# Side-chain changes in a nanobody designed against a Methylobacterium monooxygenase

The target is antibiotic biosynthesis monooxygenase from Methylobacterium.

Target sequence: MTRQPASPSDRASAAGAHRGPTHGLVVTLEAKNGQQEQVAQTLHAAFTTAIREGGTVTWYAYRISETRFGIFDTFFDEDARKSHLDGEVGRLLSRIGEEILVGPPDFRAISILASKI

Starting nanobody, numbered sequentially like the target: QVQLQESGGGLVQPGGSLRLSCAASGFTLGSYGMSWVRQAPGEGREWVSGISGQLGDTDYADSVKGRFTIARDNVKNTLYLLMDSLKSDDTAVYYCAKRPGPGVRRSLDSFDSWGQGTQVTVSS

The two are predicted to dock like this:
Amino acid sequence: MTRQPASPSDRASAAGAHRGPTHGLVVTLEAKNGQQEQVAQTLHAAFTTAIREGGTVTWYAYRISETRFGIFDTFFDEDARKSHLDGEVGRLLSRIGEEILVGPPDFRAISILASKI
Amino acid sequence: QVQLQESGGGLVQPGGSLRLSCAASGFTLGSYGMSWVRQAPGEGREWVSGISGQLGDTDYADSVKGRFTIARDNVKNTLYLLMDSLKSDDTAVYYCAKRPGPGVRRSLDSFDSWGQGTQVTVSS
Repeated sequence: MTRQPASPSDRASAAGAHRGPTHGLVVTLEAKNGQQEQVAQTLHAAFTTAIREGGTVTWYAYRISETRFGIFDTFFDEDARKSHLDGEVGRLLSRIGEEILVGPPDFRAISILASKI
Repeated sequence: QVQLQESGGGLVQPGGSLRLSCAASGFTLGSYGMSWVRQAPGEGREWVSGISGQLGDTDYADSVKGRFTIARDNVKNTLYLLMDSLKSDDTAVYYCAKRPGPGVRRSLDSFDSWGQGTQVTVSS
């Protein structure tokens, strides 16, 4: 029996909300002047760790301005989000917060109301 | 150098209250998950409470929930444990402990720094 990958409309055809991740984390980072390219490189390198985390559904690292950066990641439950924060990426963020950011990263836990992947 | 120094312990009667402090130096306390851990005479260590880094999520062992409150002051770089309705079972050395990242969990493993502890004795 061959299961063809569904189109986006097929997955939404059940007349209900799409079932995606329900928990998320929004992180904002402000680089010290002169350290912004090291922050960018650090976030880029963190991708290989983030992709290996089974509980992390999606993970985006992005640049907002010359010295401001962010991470948006999503999870299916609170336990997965807690595990992510306790993992290698979370430890990396704390370390660079001491070394190359103007202060600790700002973390905001969010509930995801809707998603399209 | 990372250092944690607890204070505020002492002798208190059952039903009493006490506030413990943990002064942190060498790191930004708000960047890391922090916990209180206690060790009663002749027993192993028991995780008591924790607070996550910037998120500030708190968690408590069932034995202290509703009686103890963890808090921090990022300006003073100090962690607190406010203990109310103390019982004889709360008698222990209380340690403050630092995780290497911002998360918190009830486990005793993966702390990278510990204070030397402060004694709390609850007796009538």

All structures and binding effects are computed, not measured, and may be mistaken.

## Contacts across the CDR loops

The first variant, F27Y/Y32L, alters CDR1, where F27 grazes target E98 and Y32 rests against target S94 and E98. Assessed for binding, it is predicted to hold the target far less strongly than the starting design. No reliable pose emerges. Leucine may cover this helix less well than an aromatic ring, but the two changes cannot be separated.

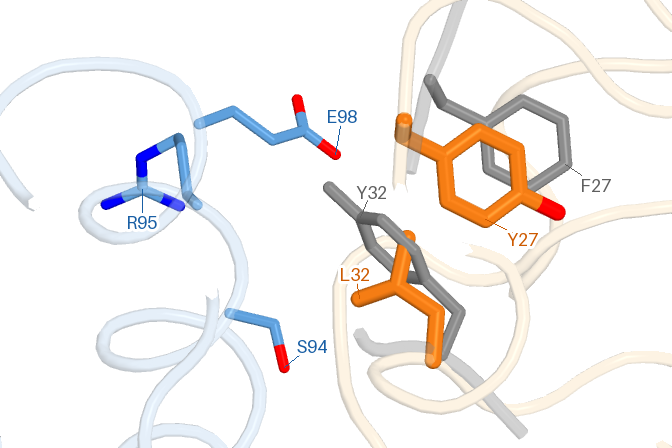
F27Y/Y32L near target S94, R95 and E98, with old side chains gray, new ones orange and target residues blue. These views use one predicted model apiece and draw its polar contacts as dashes; the description keeps to bonds found in a majority of the models.

Q54I replaces a CDR2 glutamine that lies against target P104 and F107 and hydrogen-bonds to the backbone of P105. Were the binder to take it on, the expected result would be a large loss of binding. The variant cannot be placed with confidence. Isoleucine's side chain forms no hydrogen bonds, so it may leave the target backbone without a polar partner.

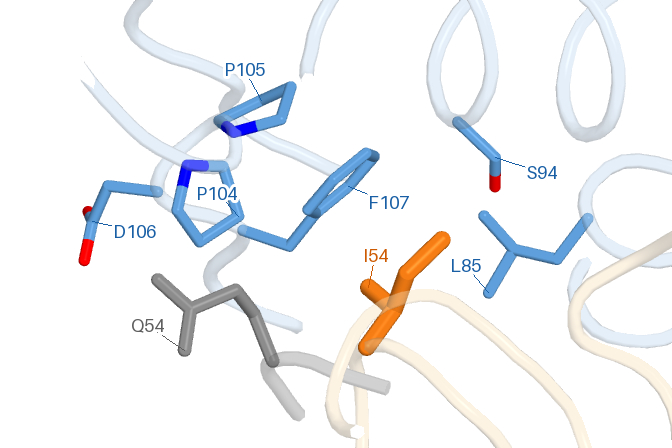
Q54I beside target P104, P105, D106 and F107.

G103K adds a long, charged side chain in CDR3, where glycine only brushes target L85 and D86. As long as it is included, the binder is predicted to fall far short of the starting design. Its placement is uncertain, and the loop may need glycine's small size or flexibility.

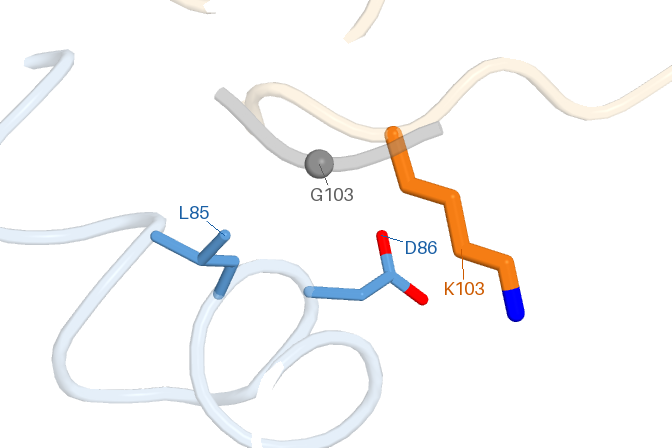
G103K with target L85 and D86.

R105K exchanges a CDR3 arginine that leans on target D86 and forms a salt bridge with it. With this change, modelled binding comes out weaker than for the starting design. There is no dependable pose to inspect. Since lysine keeps the charge, arginine's broad, hydrogen-bonding guanidinium group probably matters.

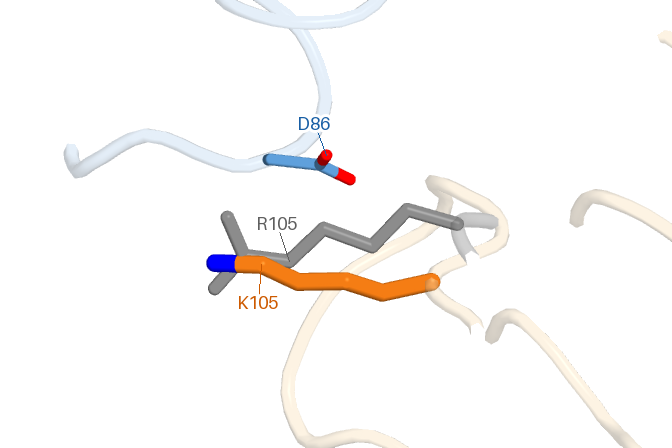
R105K next to target D86.

S31N enlarges a CDR1 serine whose backbone hydrogen-bonds to target S94. The variant is predicted to bind more strongly than the starting design and becomes the best design so far. N31 keeps the backbone bond, fits against target S94, G97 and P104, and hydrogen-bonds to E98. Binder Q54 meanwhile trades contact with target F107 for P105. The longer amide likely reaches surface that serine cannot.

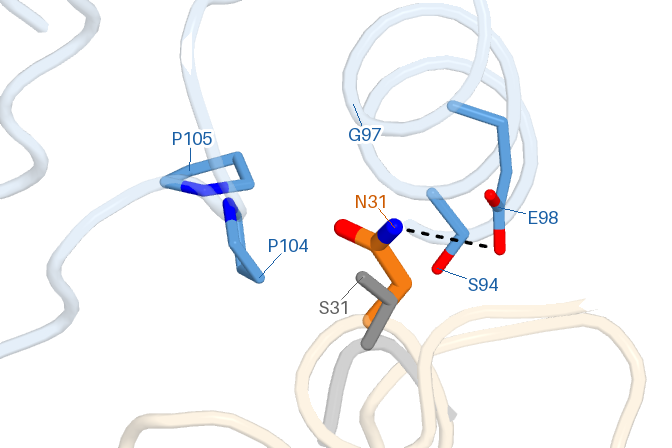
S31N among target S94, G97, E98 and P104.

On the design carrying N31, Q54V shortens the glutamine that now touches target P104 and P105. Adopting it would bring a large predicted loss of binding, and no trustworthy pose results. Together with isoleucine, valine suggests that branched hydrocarbons are poor substitutes for a flexible polar side chain here.

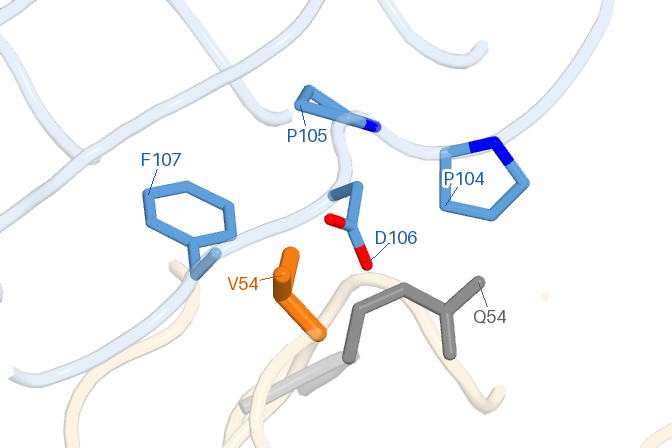
Q54V laid onto the earlier design's pose, with target P104, P105, D106 and F107.

## The target's helical face

P100V replaces a CDR3 proline that sits against target R91. With valine included, the binder is expected to underperform the best design so far. V100 still meets R91, but binder N31 loses its packing against target S94, and binder Y32 loses a hydrogen bond to target E98. The change may disturb how CDR1 is seated.

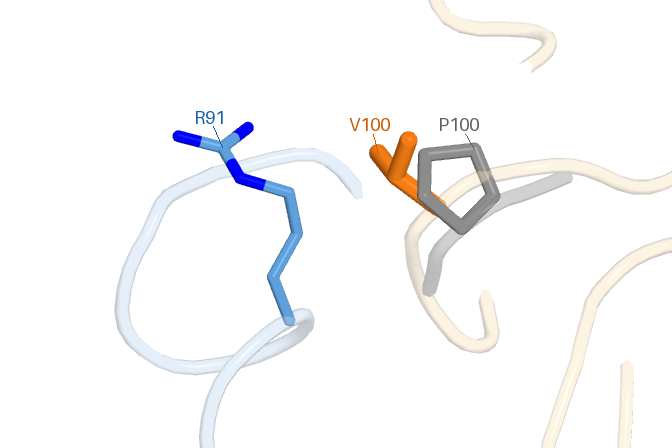
P100V against target R91.

P102A trims a CDR3 proline nestled against target L85, G90 and F107. With alanine, computed binding comes out far weaker than for the best design so far. The new contacts cannot be established. The proline ring plausibly both fills this nonpolar patch and stiffens the loop.

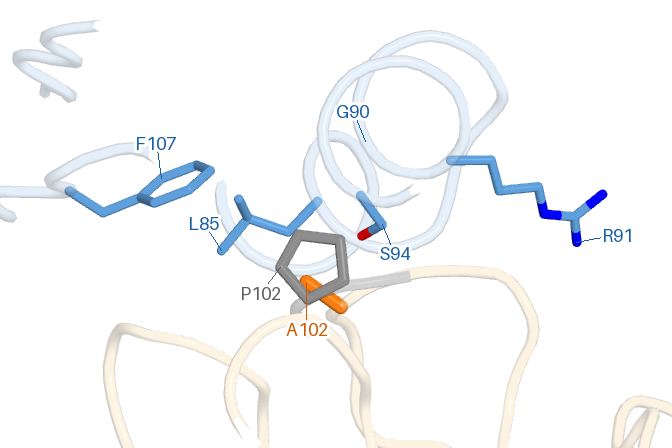
P102A with target L85, G90 and F107.

Y32H/R99H changes the tyrosine that touches target S94 and hydrogen-bonds to E98, along with the CDR3 arginine salt-bridged to target D86. In the prediction, this variant binds less strongly than the best design so far. H32 only skims S94, and H99 has no consistent partner. Both histidines are shorter than what they replace and mostly uncharged, so either change could be responsible.

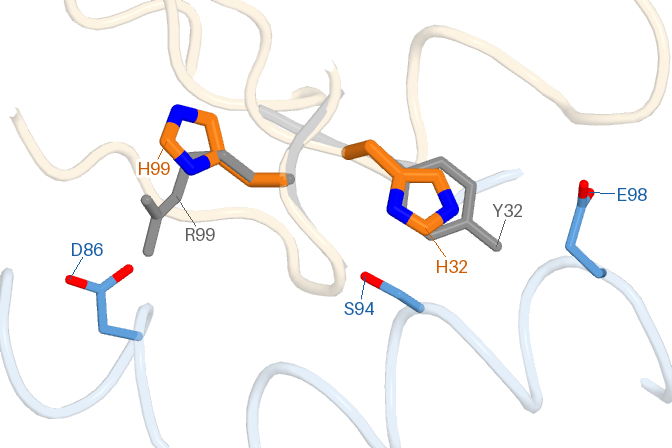
Y32H/R99H near target D86, S94 and E98.

## Around target D86, E98 and P104

G30I/S110N alters a CDR1 glycine in faint contact with target P104 and a CDR3 serine with no lasting target contact. Were the binder to take on both, predicted binding would improve, and both are carried forward. I30 settles against P104, while N110 touches target D86 and hydrogen-bonds to its backbone and side chain. Binder Q54 gains hydrogen bonds to target D106 and the F107 backbone, although binder T28, N31 and Q54 each give up some packing. The gain may come from nonpolar contact, the new polar bonds, or both.

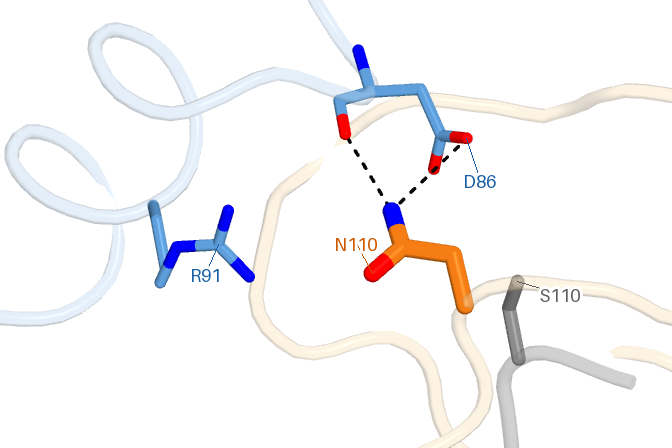
S110N with target D86 and R91.

In N31S/V104I, the outgoing asparagine bonds through its backbone to target S94 and touches G97 and P104, while the CDR3 valine grazes target K82. As long as this pair is present, the binder is expected to trail the best design so far. S31 keeps only the backbone bond, and I104 still scarcely reaches K82. Binder G103 gains a backbone bond to target L85, and binder R105 a salt bridge to target D86. Given the earlier S31N result, losing asparagine is the likelier cause.

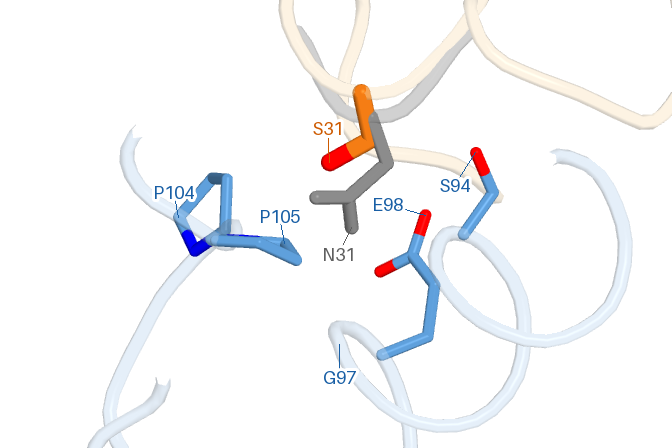
N31S beside target S94, G97, E98 and P104.

T28H/D59Q replaces a CDR1 threonine that hydrogen-bonds to target E98 through both backbone and side chain, and a CDR2 aspartate salt-bridged to target K82. With these changes, modelled binding comes out stronger than for the best design so far, and both are kept. H28 retains the bonds and also presses against E98, whereas Q59 hardly touches K82. Among other shifts, binder G103 gains a backbone bond to target L85, while binder Y32 and Q54 lose hydrogen bonds to target E98 and D106, respectively. The ring's added contact may outweigh the lost salt bridge, but neither change is tested alone.

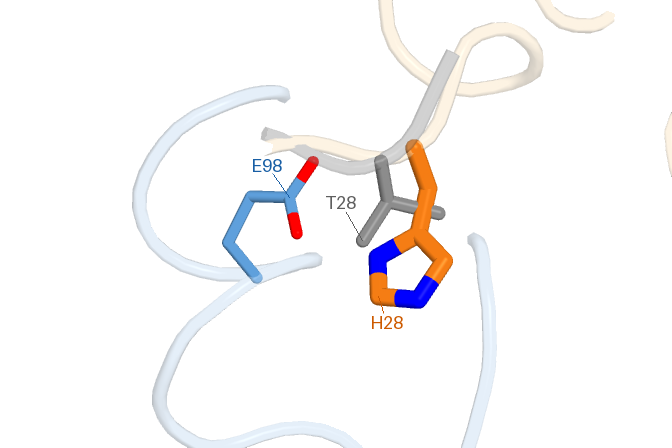
T28H next to target E98.

## CDR1 and CDR3 along the helical face

N31S/G101L changes the asparagine now bonded to target S94 and E98, and a CDR3 glycine lying lightly against target L85, G90, R91 and S94. The variant is computed to bind far less strongly than the best design so far and finds no convincing pose. The loss exceeds that of the earlier variant containing N31S, which suggests, without proving, that leucine crowds the helical surface.

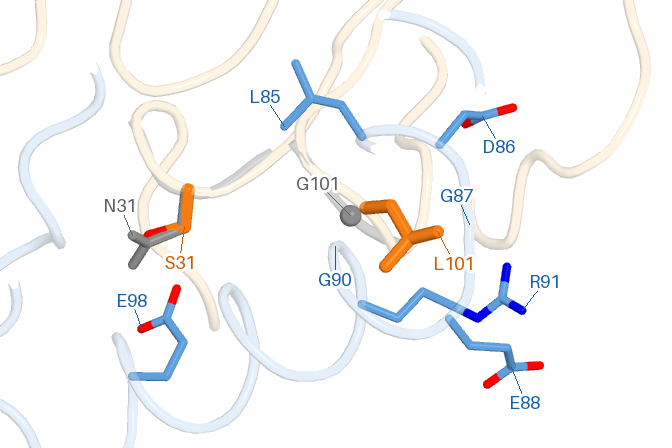
N31S/G101L laid onto the earlier design's pose, with target L85, D86, G90, R91 and E98.

G101A adds only a methyl group to that same lightly touching glycine. Were the binder to adopt it, predicted binding would be about unchanged, so glycine stays. A101 fits against target D86, G90 and R91, while binder N31 loses packing against target S94. There appears to be room for a small side chain, with little net benefit.

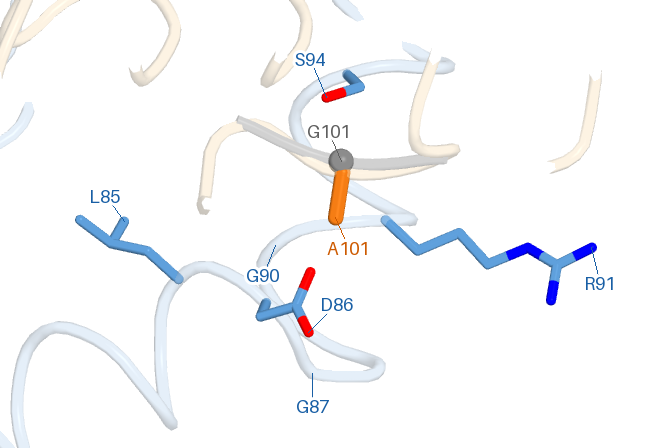
G101A among target D86, G90, R91 and S94.

N31D puts a carboxylate in place of the amide of the residue that contacts target S94 and hydrogen-bonds to E98. With aspartate included, the binder is predicted to underperform the best design so far by a wide margin. Its pose is unresolved. Aspartate has nearly the same shape but cannot donate a side-chain hydrogen bond, and its negative charge probably repels E98.

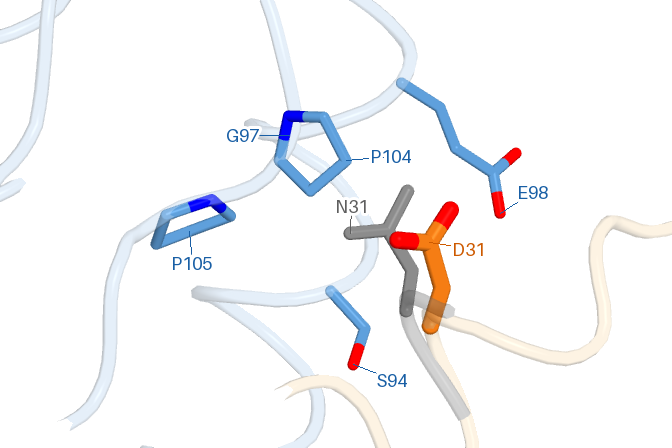
N31D near target S94, G97, E98 and P104.

P100H replaces the proline resting on target R91. With histidine, predicted binding comes out stronger than for the best design so far, and the change is kept. H100 maintains the R91 contact and hydrogen-bonds to the backbone of target D86. Packing by binder N31 moves from target S94 to G97 and E98. Binder Q54 regains its bond to target D106 but loses packing on F107, and binder L55 leaves target R108. The bond to D86, which neither a proline nor a valine side chain can make, may explain the advantage.

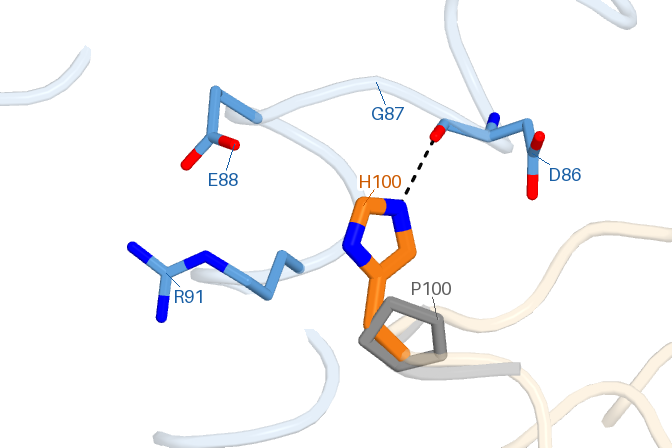
P100H with target D86, G87, E88 and R91.

## The whole interface

The best design overall carries T28H/G30I/S31N/D59Q/P100H/S110N. It is predicted to bind far more strongly than the starting design, with a confidently modelled interface.

Final sequence: QVQLQESGGGLVQPGGSLRLSCAASGFHLINYGMSWVRQAPGEGREWVSGISGQLGDTQYADSVKGRFTIARDNVKNTLYLLMDSLKSDDTAVYYCAKRHGPGVRRSLDNFDSWGQGTQVTVSS

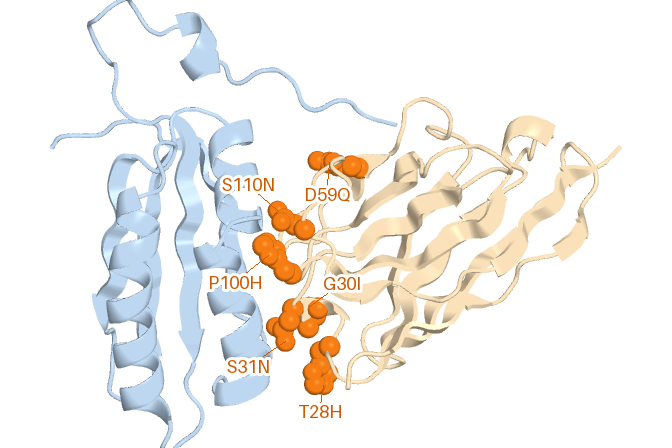
The final complex, with the target pale blue, the binder pale orange and side chains that differ from the start as orange spheres.

In CDR1, the predictions favor uncharged hydrogen-bond donors and rings around target E98, supplied by binder H28, N31 and Y32, with nonpolar I30 against target P104. Asparagine at 31 has the clearest support, since H28 and I30 each arrive with another change. In CDR2, they favor polar Q54 along the target strand at D106 and F107. Binder L55 also touches F107, though it is never varied.

In CDR3, the predictions favor surrounding target D86 with positive charges and donors, namely binder R99, H100, R105 and N110. In the final model, R105 also forms a salt bridge with target D79 and a hydrogen bond with S83. Proline at binder position 102 suits the target patch of L85, G90 and F107, flanked by glycine or alanine at 101 and glycine at 103.

The computed results argue against a negative charge at binder position 31, branched hydrocarbons at 54, valine at 100, alanine at 102, and lysine at 103 or 105. Less certainly, because the evidence comes from paired changes, they also disfavor bulk at 101 and shorter replacements for Y32 and R99.